# Fitting a nanobody to a glyoxalase-family protein

The target is a glyoxalase/fosfomycin resistance/dioxygenase domain-containing protein from the Bacteroidota/Chlorobiota group: MNLTLLVIRSAIPEQLAEFYTLFGLTFDYHRHGNSPYHYSAHIGPTLLEIYPLLKGQEKADTSIRLGFAINEFEQTVADLTLLGATIHQPAVETEWGLMAIVGDPEGRKIELYKETKI

The starting binder is a nanobody: QVQLVESGGGLVQPRGSLRLSCAASGFEASNYIVSWYRQAPGKEREMVSTILTRVGFFNYSDSVKGRFTISRDNAKNTVYLHMNSLKPEDTAVYYCNAHFRSLRPWGQGTQVTVSS

Structure prediction before any mutation:
Amino acid sequence: MNLTLLVIRSAIPEQLAEFYTLFGLTFDYHRHGNSPYHYSAHIGPTLLEIYPLLKGQEKADTSIRLGFAINEFEQTVADLTLLGATIHQPAVETEWGLMAIVGDPEGRKIELYKETKI
Amino acid sequence: QVQLVESGGGLVQPRGSLRLSCAASGFEASNYIVSWYRQAPGKEREMVSTILTRVGFFNYSDSVKGRFTISRDNAKNTVYLHMNSLKPEDTAVYYCNAHFRSLRPWGQGTQVTVSS
């Protein structure tokens, strides 16, 4: 079984997508039929999509937590610090490897793991 | 060849204003990180402000918050640092630095002098 689609609703879809490009994602901006314009990126077999808020939604749901294994881990954490992103947990060695926890522009916690090259 | 060129430095009175420019050339990118750093004589280089150019995420050091504004003109591939309420302690060489893929180019610097 594969996760094929993950949709995130955002009050600031463009800003959120551009923030996530720092992790190595590439987004397409488009719409289908009468859908709102949204951002779409591949994470392996999974499609991550960032949509604007639903009609009647005042705030993004920020309780979701995402984890990414990324290349250039140390530089990415340094870049996020330069941009003023919240660093909930600095880079430390854990039982899952080198990890940091950062905040996205809407306050979601993002776990970043150093990708091991094999 | 990727290049960053700073301009707009000069001599200014206290509480004056100045606008620095960081023009990038030699690559096509809509989204990258540009940082302004400064280095006063006898001090370490310090970050002043940083921007993610496409959508304008930005950050400021505490020493310049409320006085400096970072912005960009993506059509000109240029990032600006608008400095207001300048103080003598803002005197430094100002450098821009970009993070684009694996490239980390630096500009040559522009002198800002705030004299009483």

The site is mostly helical. One stretch of the target supplies Glu14, Gln15, Glu18, Phe19, Thr21 and Leu22, another supplies Gln75, Asp79, Leu82 and Leu83, and Gly84 and Pro105 lie in loops. Nanobody numbering is sequential along the chain.

Every structure and outcome here comes from a prediction model, and no binding was measured. Each step tests one substitution in the nanobody against the incumbent, the best design so far.

## CDR3 at the margin

Glycine in place of Arg101 is predicted to be very harmful. This arginine has no consistent contact with the target, and the variant cannot be docked reliably, so contacts do not explain the loss. Glycine may leave CDR3 too flexible.

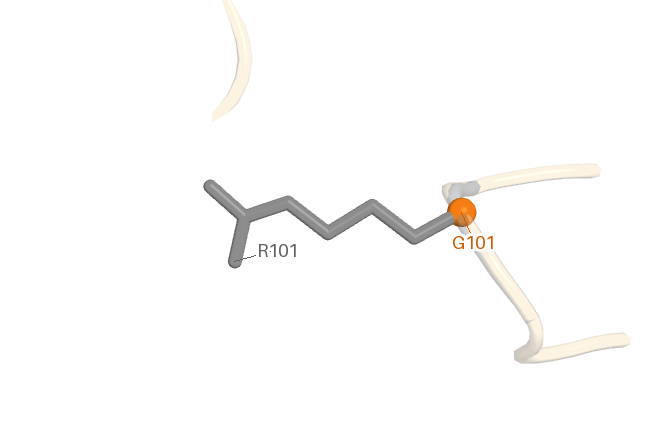
Glycine in place of Arg101, overlaid on the earlier pose with no target residue near enough to draw; close-ups show old side chains in gray, new ones in orange and target residues in blue. The close-ups each come from a single predicted structure, whose polar contacts are dashed; the text follows the consensus of the predictions, so the two can differ.

## CDR2 and CDR1 around the target's Leu83

Tryptophan in place of Phe57, in CDR2, is predicted to be harmless, ranking about level with the incumbent. Phenylalanine lies against the target's Gln15, Phe19 and Pro105. Tryptophan keeps Phe19 and trades the other two for Leu83, while the binder's Arg54 loses its salt bridge to target Glu14. The changes appear to cancel, and phenylalanine stays.

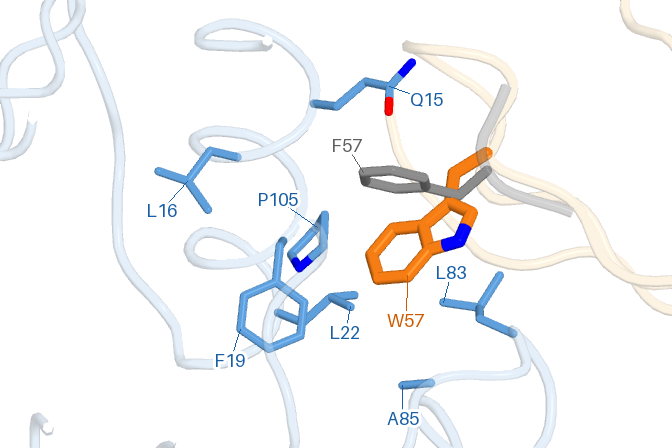
Tryptophan in place of Phe57, with target Gln15, Phe19, Leu83 and Pro105.

With tryptophan in place of Asn59, also in CDR2, predicted affinity decreases sharply. Asparagine hydrogen-bonds to the backbone of the target's Leu82 and rests against Leu83 and Gly84. The variant's placement is uncertain, but a bulky ring probably cannot reproduce that close polar fit.

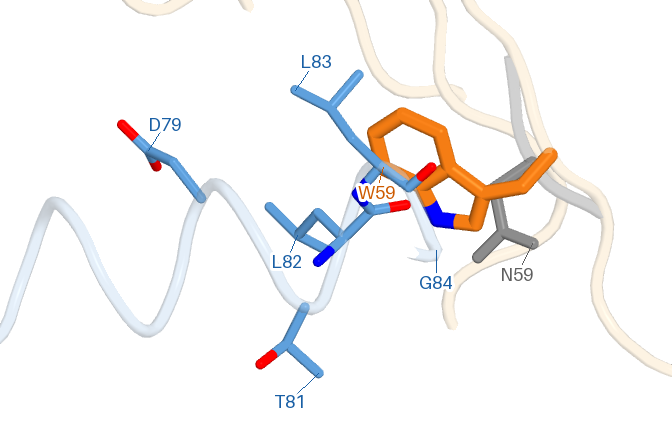
Tryptophan in place of Asn59, overlaid on the earlier pose beside target Leu82, Leu83 and Gly84.

Serine in place of Ile33, in CDR1, ranks far worse. Isoleucine sits against the target's Asp79 and Leu83, whereas the serine variant has no dependable pose. A small polar side chain would presumably leave that leucine poorly covered.

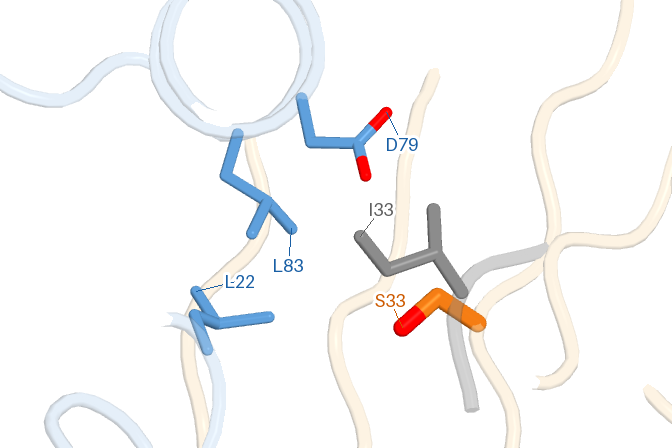
Serine in place of Ile33, overlaid on the earlier pose near target Leu22, Asp79 and Leu83.

Asparagine in place of Ile33 is also expected to hurt badly, and the model again cannot settle on a complex. Asparagine is closer to isoleucine in size, which suggests that volume cannot replace hydrocarbon surface here.

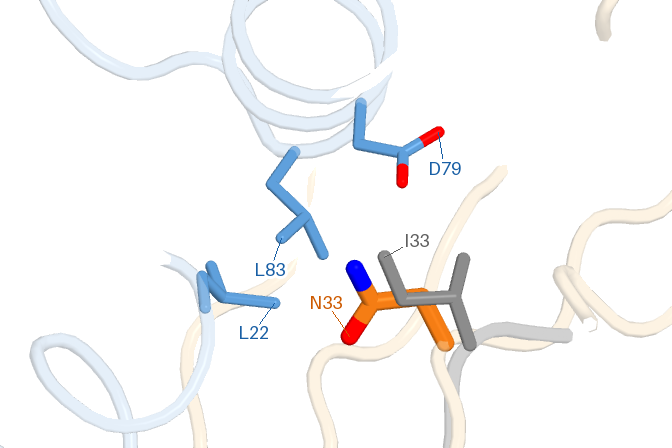
Asparagine in place of Ile33, overlaid on the earlier pose near target Leu22, Asp79 and Leu83.

Phenylalanine in place of Ile33 makes the nanobody much less likely to bind, by the model. This variant has no trustworthy pose either, although it keeps the position hydrophobic. Together, the three substitutions suggest a need for both nonpolar character and a compact, branched shape.

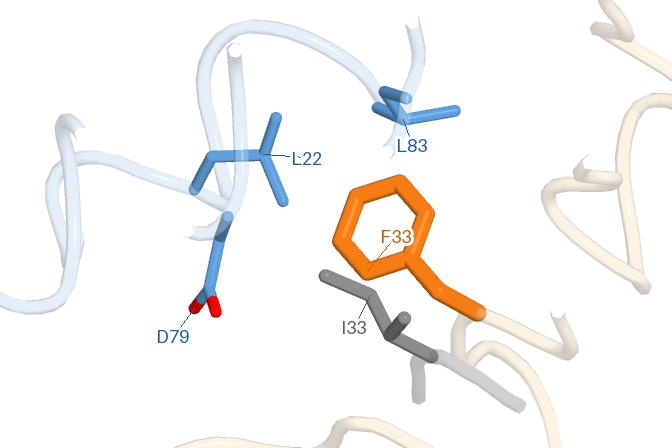
Phenylalanine in place of Ile33, with target Leu22, Asp79 and Leu83.

Aspartate in place of Asn59 is predicted to be strongly harmful, and leaves the docking unresolved. Aspartate has nearly asparagine's shape, but it is charged and cannot donate a side-chain hydrogen bond. If the amide donates to the carbonyl of target Leu82, that would help explain why neither aspartate nor tryptophan stands in for it. The starting design remains the incumbent.

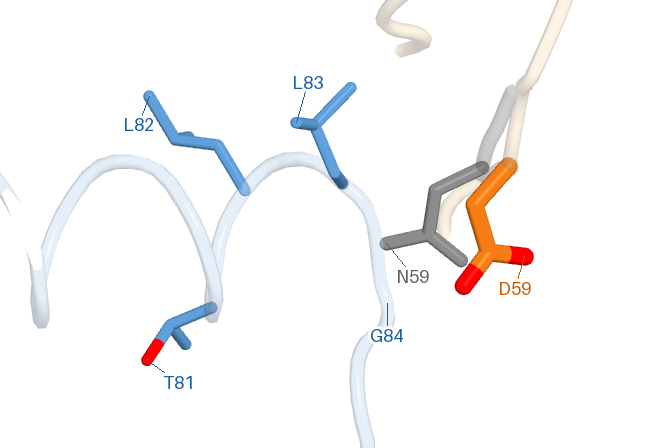
Aspartate in place of Asn59, overlaid on the earlier pose beside target Leu82, Leu83 and Gly84.

## The CDR2 tip and the target's glutamates

Predicted affinity increases with lysine in place of Arg54, and this variant becomes the incumbent. Arginine forms salt bridges with the target's Glu14 and Glu18. Lysine keeps the bridge and the packing at Glu18 but lets go of Glu14. Losing a bridge does not explain a gain, though the slimmer side chain may be easier to accommodate.

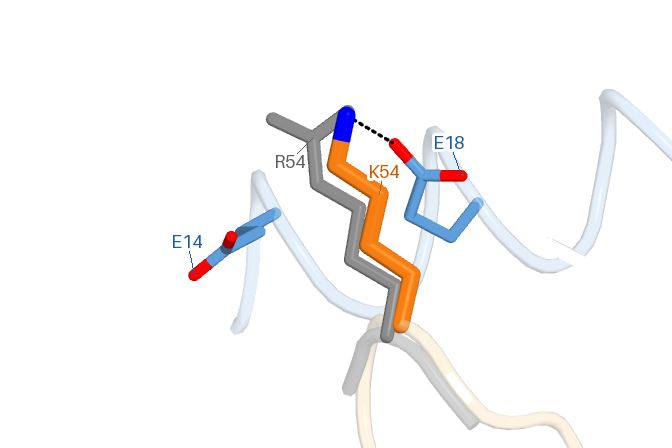
Lysine in place of Arg54, with target Glu14 and Glu18.

Glycine in place of Val55 is expected to help greatly, and is carried forward alongside Lys54. Valine presses on the target's Gln15 and Glu18, which glycine only grazes. Elsewhere, the binder's Ile33 gains contact with target Leu22, and Lys54 gives up its salt bridge to Glu18. Glycine may relieve crowding or allow a backbone turn that seats the nanobody better on the hydrophobic surface.

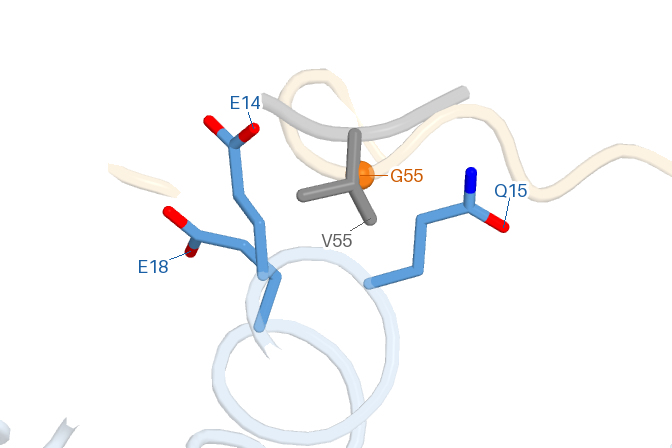
Glycine in place of Val55, with target Glu14, Gln15 and Glu18.

Glutamine in place of Gly55 ranks far below the new incumbent. Its amide could in principle pair with the target's Gln15 or Glu18, but no reliable complex emerges. Restoring a side chain plausibly undoes the room or flexibility that glycine provides.

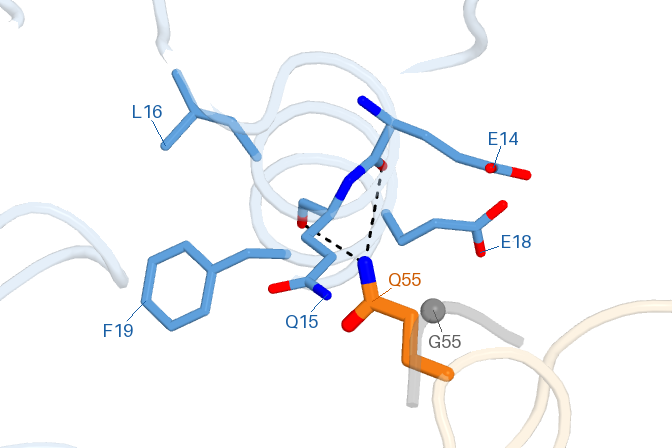
Glutamine in place of Gly55, with target Glu14, Gln15, Glu18 and Phe19.

## CDR3 and the target's Asp79

Valine in place of His99 is predicted to be very harmful. Histidine both hydrogen-bonds to the target's Asp79 and packs against it, while valine hardly reaches it and has no polar group to offer. The binder's Arg104 also loses a hydrogen bond to target Gln75, so the substitution seems to loosen CDR3's hold on this helix.

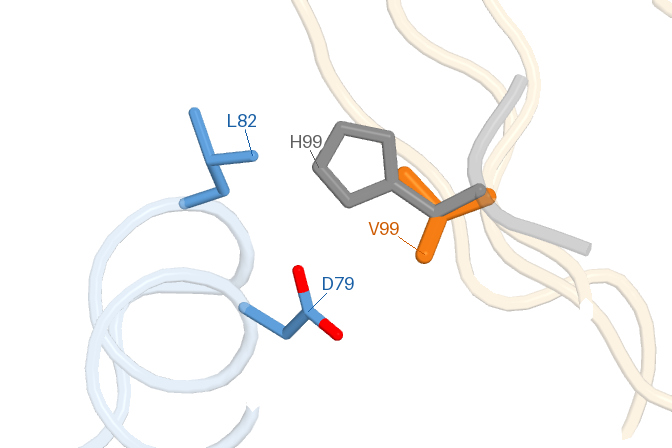
Valine in place of His99, with target Asp79 and Leu82.

## CDR2 over the target's Phe19

Leucine in place of Phe57 ranks worse than the incumbent. It still meets the target's Gln15 and Phe19 but falls short of Pro105. The binder's Leu52 picks up target Glu18, while Ile33 loses target Leu22 and Lys54 no longer lies against Glu18. A smaller side chain apparently spans this patch less well and lets its neighbours shift.

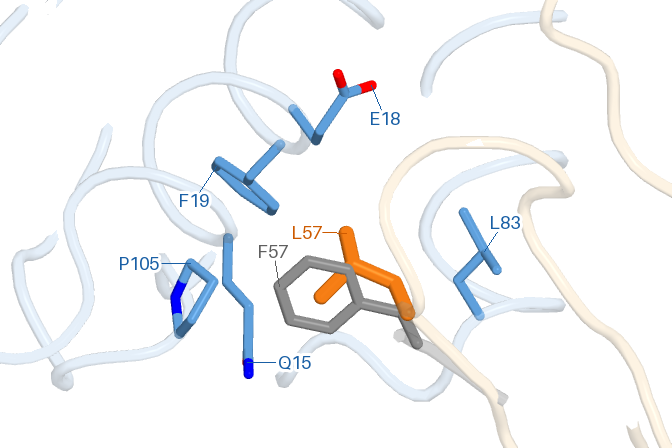
Leucine in place of Phe57, with target Gln15, Phe19 and Pro105.

Tyrosine in place of Phe57 is expected to hurt. The ring keeps the target's Phe19 and Pro105 but loses Gln15. Since tryptophan also gave up Gln15 in the starting design without an overall cost, that loss may not be the whole reason. The added hydroxyl may be poorly suited to this largely nonpolar spot.

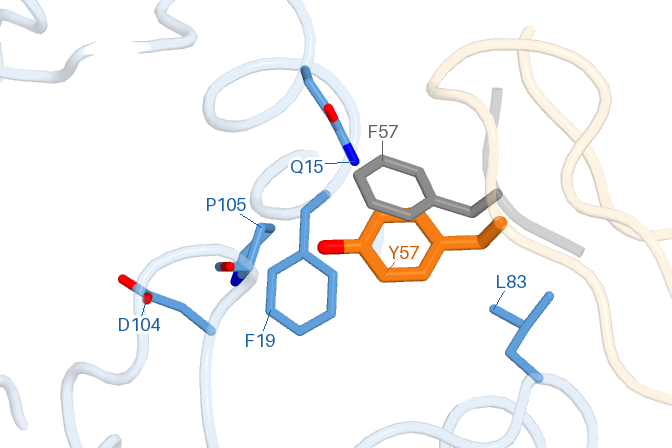
Tyrosine in place of Phe57, with target Gln15, Phe19, Asp104 and Pro105.

## CDR1 and CDR2 beside the target's Glu18

Threonine in place of Asn31, in CDR1, lowers predicted affinity. In the incumbent, asparagine hydrogen-bonds to the target's Thr21 and to both the side chain and backbone of Glu18. Threonine merely brushes Thr21. Its shorter reach and single hydroxyl probably cannot serve the same partners as an amide.

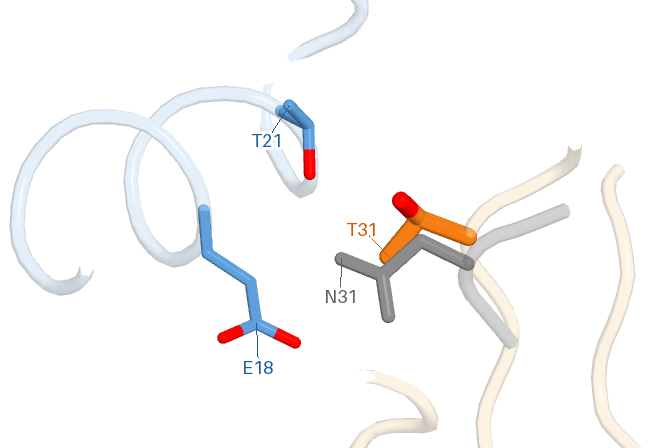
Threonine in place of Asn31, with target Glu18 and Thr21.

Lysine in place of Gly55 is much less likely to bind, by the model. Where glycine makes little contact, lysine packs against both of the target's glutamates, forms a salt bridge with Glu14 and makes a backbone hydrogen bond to Glu18. The binder's Phe57 also reaches Glu18, but Ile33 loses target Leu22. The new polar contacts appear to come at the expense of better seating overall.

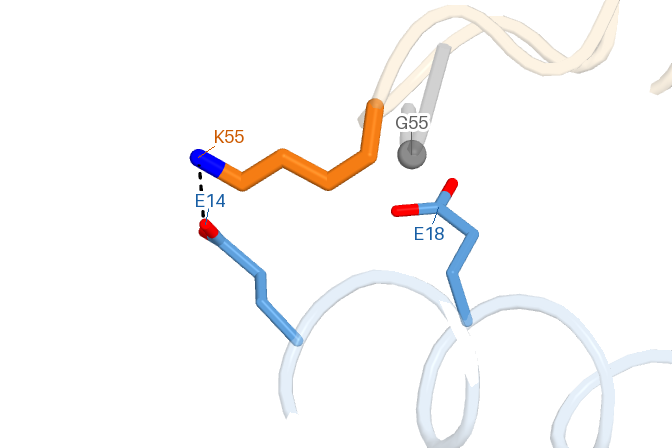
Lysine in place of Gly55, with target Glu14 and Glu18.

Serine in place of Gly55 ranks far worse, and the model finds no convincing pose. When even so small a side chain is costly, the likely explanation is either a very tight space or a backbone conformation that favors glycine.

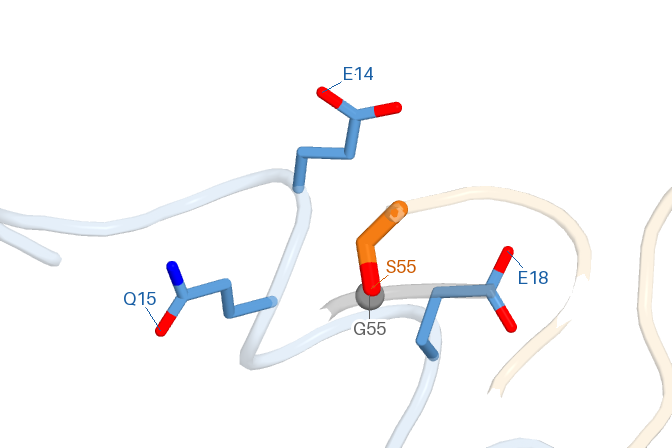
Serine in place of Gly55, with target Glu14, Gln15 and Glu18.

## The resulting interface

The best design carries lysine in place of Arg54 and glycine in place of Val55: QVQLVESGGGLVQPRGSLRLSCAASGFEASNYIVSWYRQAPGKEREMVSTILTKGGFFNYSDSVKGRFTISRDNAKNTVYLHMNSLKPEDTAVYYCNAHFRSLRPWGQGTQVTVSS

It ranks far better than the starting nanobody, and its interface is predicted with confidence.

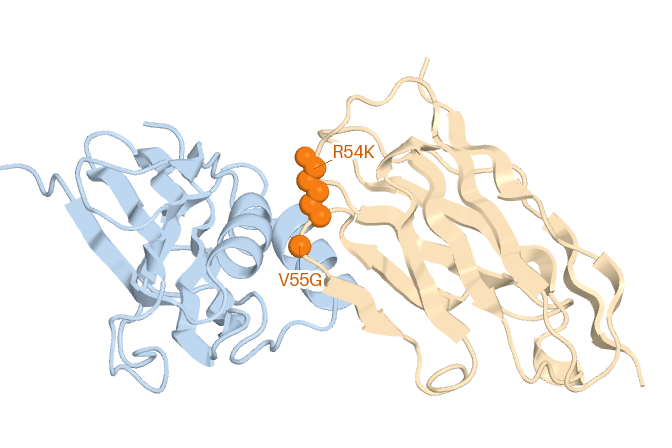
The whole final complex, with the target in pale blue, the nanobody in pale orange and the changed side chains as orange spheres.

## What this target wants from a binder

The predictions favor a nonpolar center. The binder's Ile33, Thr50 and Leu52 cover the target's Leu22, Leu82 and Leu83, although only Ile33 was varied. Phe57 spans target Gln15, Phe19 and Pro105, where a large aromatic ring without a hydroxyl does best.

Around that center, the model prefers well-placed hydrogen bonds: binder Asn31 to target Glu18 and Thr21, Asn59 to the Leu82 backbone, and His99 to Asp79. The binder's Arg104, never varied, adds one to target Gln75. At the CDR2 tip, lysine is favored over arginine at 54, and glycine over everything else tried at 55.

The predictions argue against polar or bulky replacements for the binder's Ile33, giving up the hydrogen bonds at 31, 59 or 99, and glycine at 101. They also give little reason to chase salt bridges with the target's glutamates, since the best design has none.